# Designing a minibinder against an actinomycete Lon N-terminal domain-containing protein

The target was the Lon N-terminal domain-containing protein from Actinomycetes.

Target sequence: MDLLPMFPLGAALLPGSPLLLQVFEPRYLAMMRDVVGGDRQFGVVLIERGVEVGGGDQRFSIGTVATIDQLRPMPGGRMGLLARGGDRFEVVQWLPDDPYPRAEVRLVPALEWSSEQASRLTETEHVVRRALAVMSEYHEHLWPSDVELSDDPVSRSWQLAGIAPLGALDHQTLLRSATVDELLESTARLTTEALDLLPMQFPDDPA

Starting minibinder: MSEELEEFVEWAKEVLREMRRNGDPNAGFLQLIVHNDDPSDDLIIRLFKPPGADDDDFTVTTFRAR

This is the structural model for those sequences.
Amino acid sequence: MDLLPMFPLGAALLPGSPLLLQVFEPRYLAMMRDVVGGDRQFGVVLIERGVEVGGGDQRFSIGTVATIDQLRPMPGGRMGLLARGGDRFEVVQWLPDDPYPRAEVRLVPALEWSSEQASRLTETEHVVRRALAVMSEYHEHLWPSDVELSDDPVSRSWQLAGIAPLGALDHQTLLRSATVDELLESTARLTTEALDLLPMQFPDDPA
Amino acid sequence: MSEELEEFVEWAKEVLREMRRNGDPNAGFLQLIVHNDDPSDDLIIRLFKPPGADDDDFTVTTFRAR
Repeated sequence: MDLLPMFPLGAALLPGSPLLLQVFEPRYLAMMRDVVGGDRQFGVVLIERGVEVGGGDQRFSIGTVATIDQLRPMPGGRMGLLARGGDRFEVVQWLPDDPYPRAEVRLVPALEWSSEQASRLTETEHVVRRALAVMSEYHEHLWPSDVELSDDPVSRSWQLAGIAPLGALDHQTLLRSATVDELLESTARLTTEALDLLPMQFPDDPA
Repeated sequence: MSEELEEFVEWAKEVLREMRRNGDPNAGFLQLIVHNDDPSDDLIIRLFKPPGADDDDFTVTTFRAR
């Protein structure tokens, strides 16, 4: 297993998604130079902040490989990067930072489409788009309910997971999906749960 | 917004326009992350074209990662 440079982030990266990231820390600037000099790949994992025990952050063990497409100097000594999420991985072992996080990883198989899943895709899409429309009255930073998605059904399934009105921990749960059917079912279920919590949070619930 | 953030957002608009021109399946929306020392302070920026808006009308929303 080869070592993968790792970038723990406050958001999960889903397969196929673009990642536009601005960095400034010397260790991550060094990482970007090393990565571009090699195969242009690094791993993204979610980092959970303020865990109850010890108050420290924890890194999750399932992530997504990002491949750098472009680097661009930014003002203030910062670097902008455009990357694309690809294969998922499981962390086998974290190594000591030197100077940036690194891990041995094992790739996770890509999700496979079967035409028997078509009705579940349609149903999950209806649930997600309805949730976006309803919840937009309470949250100002949701994706629009009519955003255009890929015609490729596996890509569309990941995109539905990404636009669903869910938090980072829920996206991490979806990232662990072993099948398209599991991804779609979980997306719909978590989205419905988010909608069910809405009346409890707003005393003047609009009709 | 700061000059640094404005330049990053303008680059993101260029990226989204290029993606649309190339028929990229992710061309409908783009999320940007400004990484900070504390990951809870990461700044998330979402860029998309509102329904029915002109091609040059982008909506930009900004929030903490939390």

All structures and outcomes here are model predictions, and none has been tested experimentally.

## The first helix, central strand and adjoining loops

If I had to sum up round 1, Ala12Gly + Asn36Glu, in a word, it would be "better", by prediction. Binder position 12 only grazed target Leu20 either way. Loop residue 36, previously just brushing target Phe24, formed a salt bridge with target Arg78, which may have helped. This design became the incumbent.

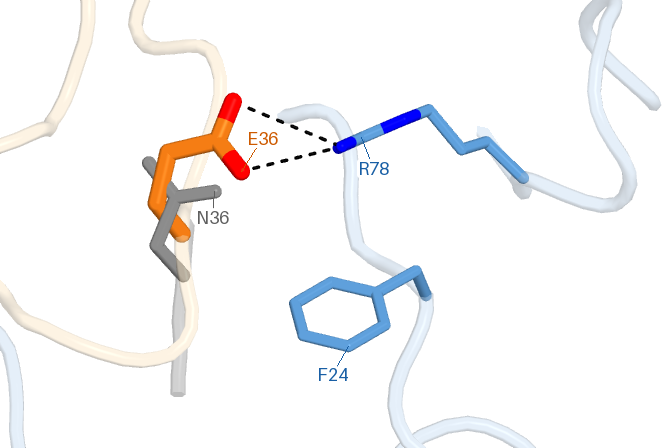
Asn36Glu beside target Phe24 and Arg78, with old side chains gray, new ones orange and target residues blue. Here and below, any dashes link polar atoms that lie close in one sampled model; a bond that most other predictions lack is treated as absent in the text.

With Asp24Trp + Phe29Leu + Leu47Tyr in round 2, recognition of the target was predicted to deteriorate sharply. The tryptophan gained packing but gave up the aspartate's salt bridge to target Arg84. On the central strand, the leucine no longer reached target Leu149, while binder position 47 stayed marginal.

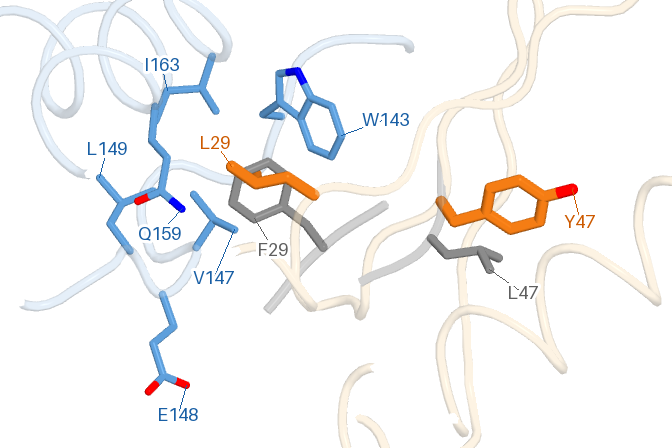
Phe29Leu and Leu47Tyr, with target Trp143, Val147, Leu149, Gln159 and Ile163.

Relative to the incumbent, round 3's Phe8Leu + Gly12Trp + Phe29Met was predicted to bind far worse. The smaller helix residue at position 8 lost target Leu20 and Leu21. The new tryptophan leaned on Leu20 while binder Trp11 lost that contact, suggesting crowding. The methionine kept target Trp143, Gln159 and Ile163 but released Val147 and Leu149.

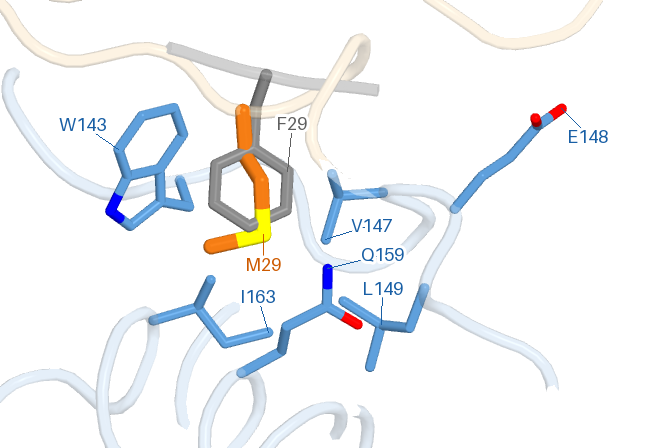
Phe29Met among target Trp143, Val147, Leu149, Gln159 and Ile163.

In silico, the affinity of round 4's Val15Trp + Asp42Tyr declined steeply. The valine had packed on target Leu82; the tryptophan spread further and hydrogen-bonded to target Asp69, and the loop tyrosine settled on target Gly10. However, binder Glu7 and Trp11 both lost target Met74, so the bulk may have shifted the helix.

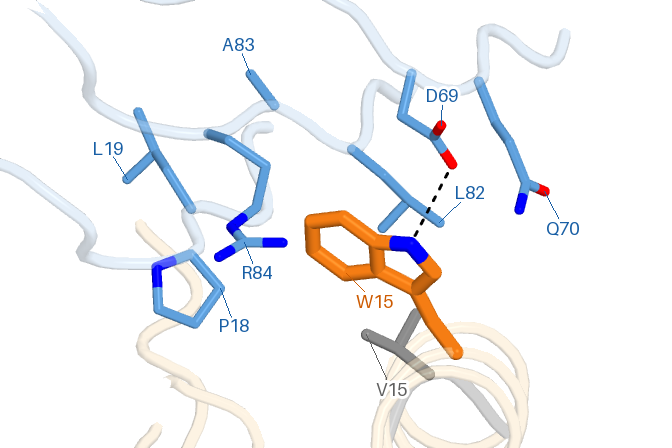
Val15Trp with target Pro18, Asp69, Leu82 and Arg84.

For round 5's Phe8Tyr + Glu14Thr + Phe48Tyr + Pro51Lys, modelled binding persisted about unchanged. Binder Tyr8 kept most of the ring's packing and added hydrogen bonds to the target backbone at Leu20 through Gln22, and binder Tyr48 picked up target Trp143. The threonine forfeited a salt bridge to target Arg72, and the lysine contributed little contact. Gains and losses may have cancelled, and the incumbent stayed.

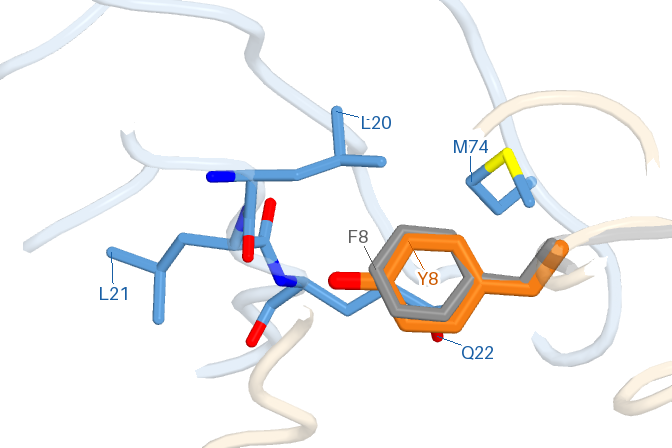
Phe8Tyr against target Leu20, Leu21, Gln22 and Met74.

Swapped into the incumbent in round 6, Trp11Asp + Pro25His + Thr61Tyr impaired predicted binding. The tryptophan had covered a broad target patch including Leu20, Met74 and Leu82, whereas aspartate offered only a salt bridge to Arg72. The histidine lost a backbone hydrogen bond to target Gln159. The tyrosine's new contacts with target Glu140 and His141 apparently could not compensate.

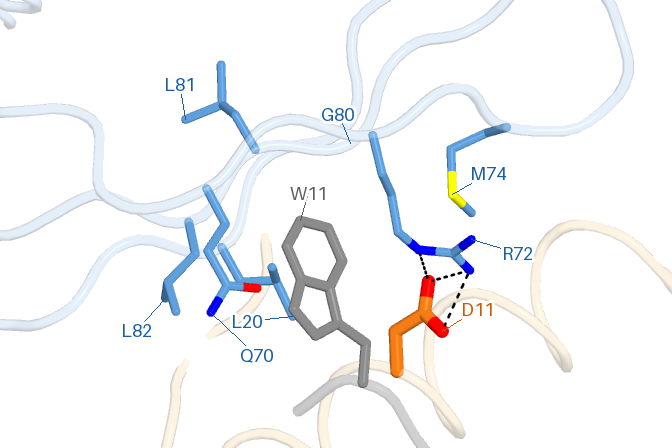
Trp11Asp with target Leu20, Arg72, Met74 and Leu82.

My word for round 7's Gln31Met + Asp57Glu, as modelled, would be "neutral". Binder position 31 traded target Trp143 for Ala11 and paired its backbone with target Leu20, while position 57 made no lasting contact in either form. Neither edit was kept.

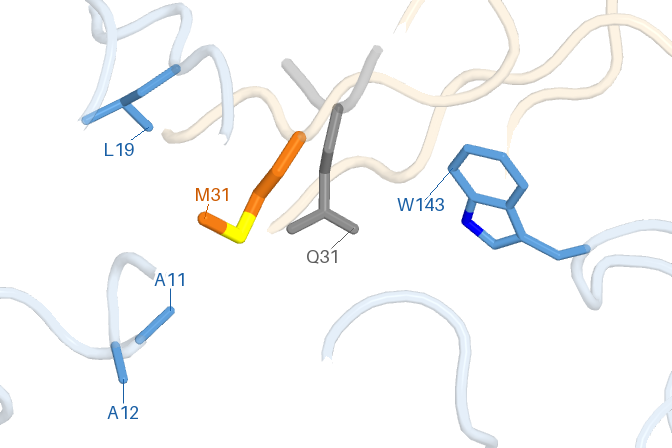
Gln31Met near target Ala11, Ala12, Leu19 and Trp143.

Round 8's Phe8Leu + Gly12Trp + Arg46Gln + Thr61Tyr was expected to make recognition much poorer. Binder position 8 again lost target Leu20 and Leu21, and the glutamine dropped the arginine's hydrogen bond to the backbone of target His141. Sharing the helix pair with round 3 made those two edits suspect, though neither was tested alone.

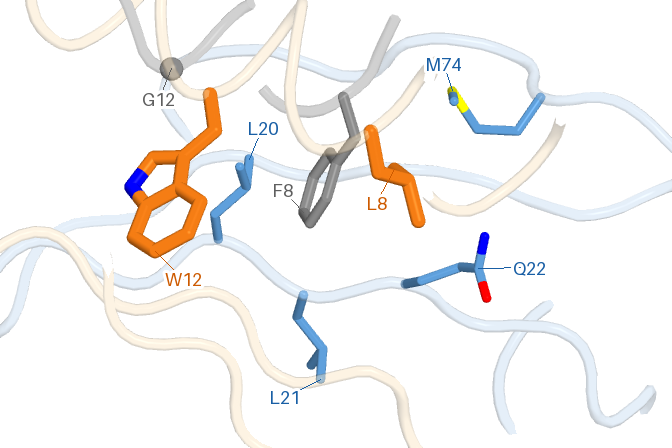
Phe8Leu and Gly12Trp beside target Leu20, Leu21, Gln22 and Met74.

## The strand pairing and its flanks

Against the incumbent, round 9's Phe29Met + Ser40Ala + Pro51Lys was predicted to bind better. The methionine made the same reduced contacts as in round 3, so it was unlikely to explain that decline alone. The lysine packed on target Asp146, and the alanine skimmed target Arg49. Binder Gln31 also gained backbone pairing with target Leu20, perhaps reflecting a better-seated strand. All three edits were carried forward.

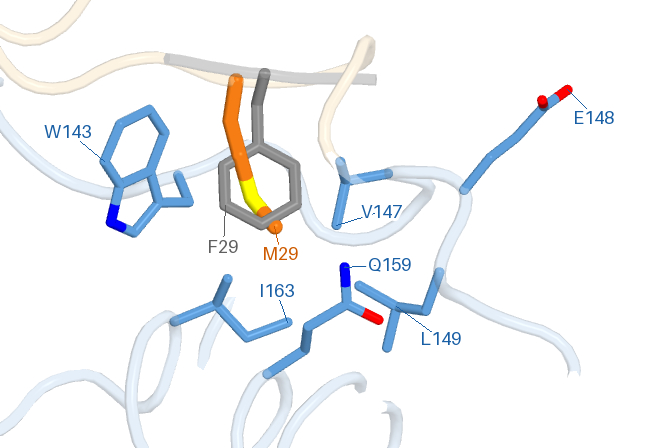
Phe29Met with target Trp143, Val147, Leu149, Gln159 and Ile163.

Computed affinity fell heavily with round 10's Trp11Glu + Ile33Met + His35Phe + Arg46Trp. Binder Met33 preserved the isoleucine's contacts, but Phe35 lost target Leu9, Tyr28 and the backbone pairing with Gln22. The glutamate bridged to target Arg72 while abandoning much of the tryptophan's patch, and binder position 46 exchanged its hydrogen bond for packing. Several anchors thus seemed to weaken together.

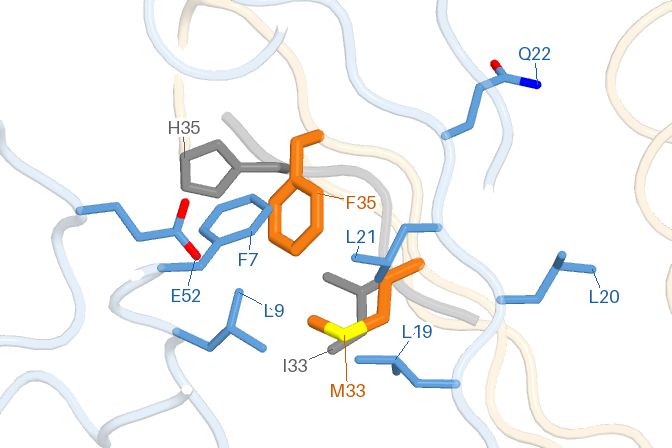
His35Phe and Ile33Met along target Phe7, Leu9 and Leu19 through Gln22.

For round 11's Leu30Val + Pro39Asp + Phe63Tyr + Ala65Phe, predicted binding deteriorated greatly. The shorter valine hardly reached target Pro18, and the aspartate gave up the proline's packing on target Leu9 and Ile47. Both losses removed nonpolar contact, which may have outweighed the phenylalanine's new reach to target Ala168. The tyrosine simply retained target His141.

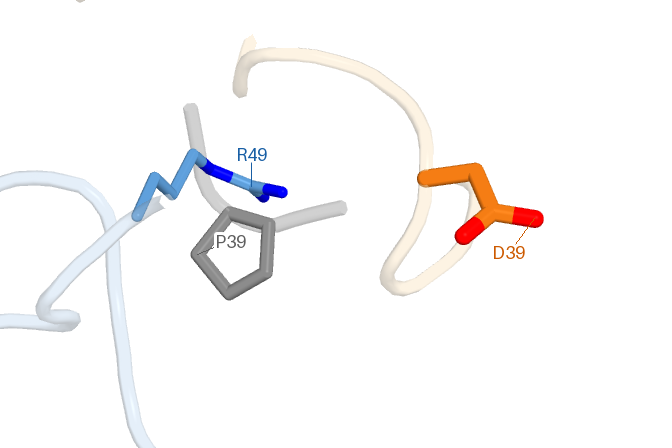
Pro39Asp near target Arg49, with the old binder laid onto the new pose.

Introduced in round 12, Glu7Ile + Leu32Phe severely impaired modelled binding. The isoleucine kept target Pro75 but lost Met74, and the phenylalanine packed on target Leu20 as the leucine had. Binder Asp38 also lost its salt bridge to target Arg49. These modest changes did not readily explain so large a drop.

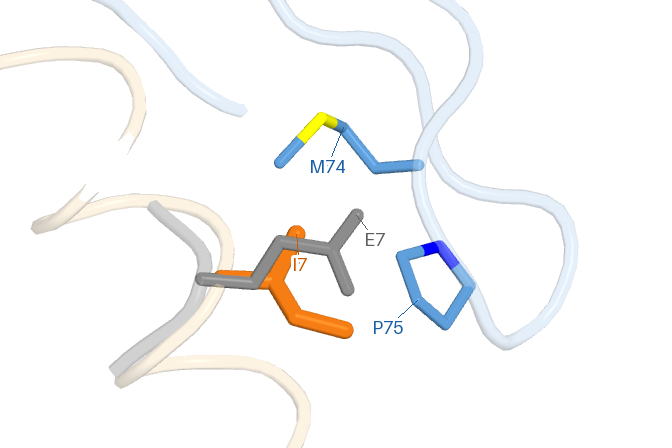
Glu7Ile beside target Met74 and Pro75.

## The loops and the interface rim

I would sum up the prediction for round 13, Glu7Val + Met19Arg + Leu30Tyr + Arg46Gln, as "far worse". The valine lost target Met74, the new arginine left target Pro18, and the glutamine lost the hydrogen bond to target His141. The tyrosine reached additional target leucines, but the binder loop at positions 24 to 26 shed polar links to target Arg84, Gln159 and Gly16, possibly displaced by the ring.

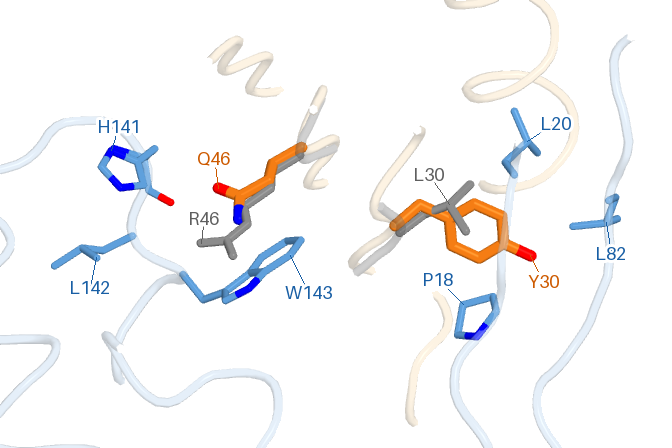
Leu30Tyr and Arg46Gln with target Pro18, Leu20, Leu82, His141 and Trp143.

With Glu36Gln + Ile44Gly in round 14, recognition was expected to worsen. Binder Glu36 had by then lost its salt bridge and, like the glutamine, only brushed target Phe24. The glycine removed a faint contact with target Ala11. I suspect it loosened the binder's second strand, since direct contacts explained little.

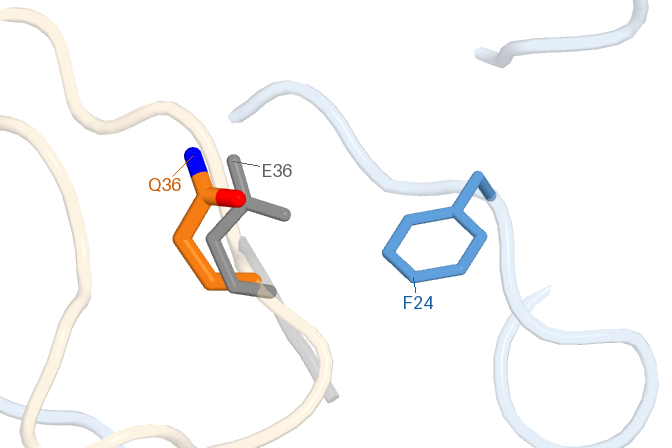
Glu36Gln next to target Phe24.

Compared with the incumbent, round 15's Asn26Leu + Met29Leu was predicted to bind worse. The asparagine had hydrogen-bonded to target Gln159 and the backbone of Gly16, which a leucine side chain cannot do. At binder position 29, leucine gained target Val147 but lost Gln159 and Ile163. Either edit could have loosened this corner.

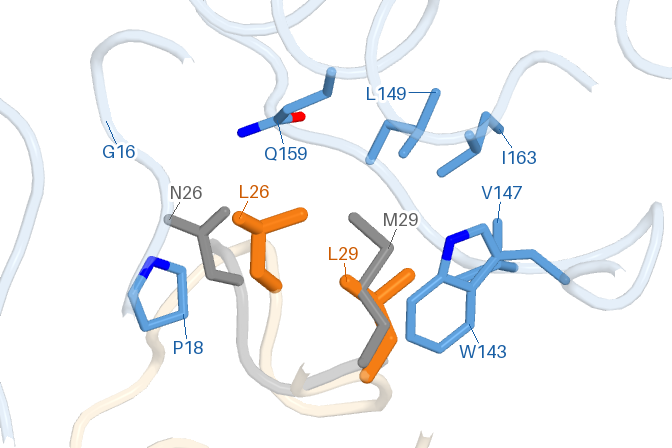
Asn26Leu and Met29Leu with target Gly16, Pro18, Trp143, Val147, Gln159 and Ile163.

In silico, affinity improved with round 16's Ala27Arg + Asp37Glu + Lys49Leu + Thr62Met. The alanine had made no steady contact, but the arginine formed a salt bridge with target Glu148, as did binder Lys51. Binder position 37 stayed peripheral, and 49 and 62 remained out of contact. Charge pairing was the likeliest explanation, though it was not isolated. This became the incumbent.

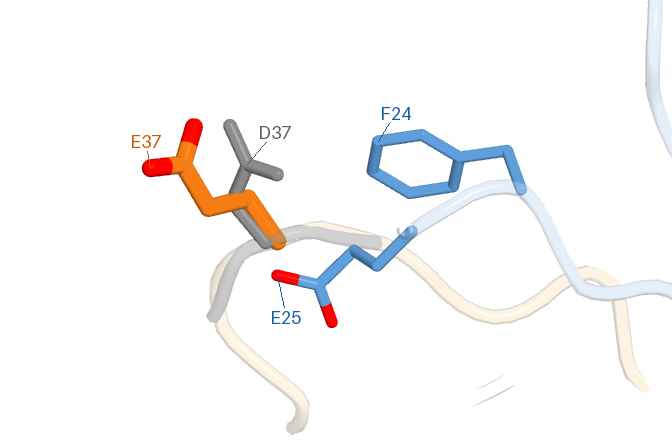
Asp37Glu near target Phe24 and Glu25.

For round 17's Glu4Leu + Glu36Ala, computed binding stayed about the same. The leucine packed on target Pro75 as the glutamate had, and the alanine remained at the fringe near target Phe24, suggesting neither charge was essential by then. The incumbent stood.

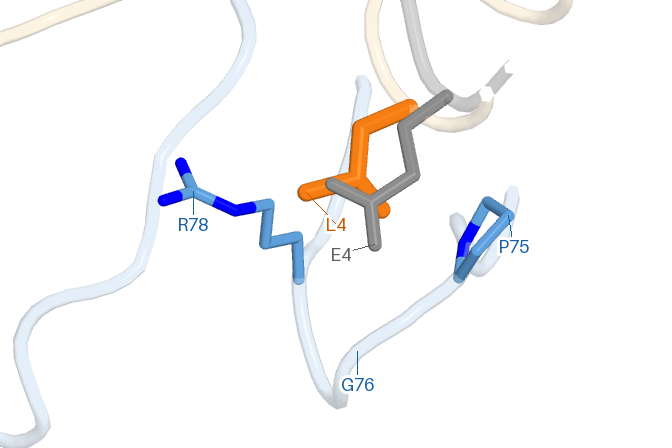
Glu4Leu beside target Pro75, Gly76 and Arg78.

## What the target wants from a binder

The best design came from round 16 and was predicted to bind far better than the start. It carried Ala12Gly + Ala27Arg + Phe29Met + Asn36Glu + Asp37Glu + Ser40Ala + Lys49Leu + Pro51Lys + Thr62Met.

Final sequence: MSEELEEFVEWGKEVLREMRRNGDPNRGMLQLIVHEEDPADDLIIRLFLPKGADDDDFTVTMFRAR

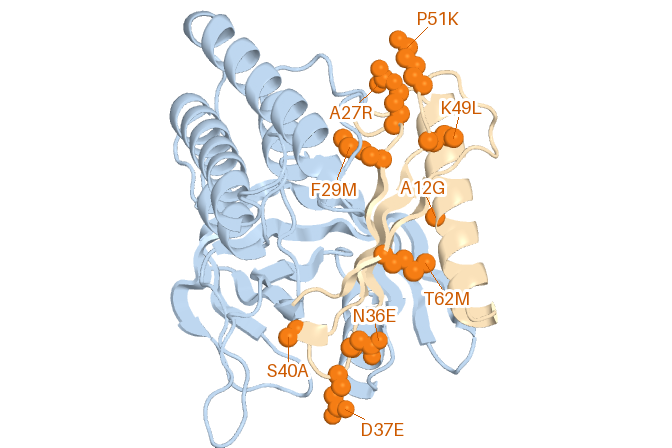
The final complex, with the target pale blue, the binder pale orange and side chains that differ from the start as orange spheres.

Since the edits came in groups, these preferences are inferences. The predictions favor a binder whose Gln31, Ile33 and His35 pair backbones with target Leu20 and Gln22. Alongside, the helix needs an aromatic at position 8 and tryptophan at 11 over target Leu20 and Met74, with small residues at 12 and 15. Methionine or phenylalanine at binder position 29 suits target Trp143 and Ile163, while binder Leu30 and Pro39 supply further nonpolar packing.

Around this core, the predictions favor binder Asp24 facing target Arg84, Asn26 bonding to target Gly16 and Gln159, Arg46 bonding to target His141, and positive charges at 27 and 51 facing target Glu148. They disfavor acids at binder positions 11 and 39, β-branched replacements for Glu7, extra bulk at 12 and 15, and trading established polar links for hydrophobic contact.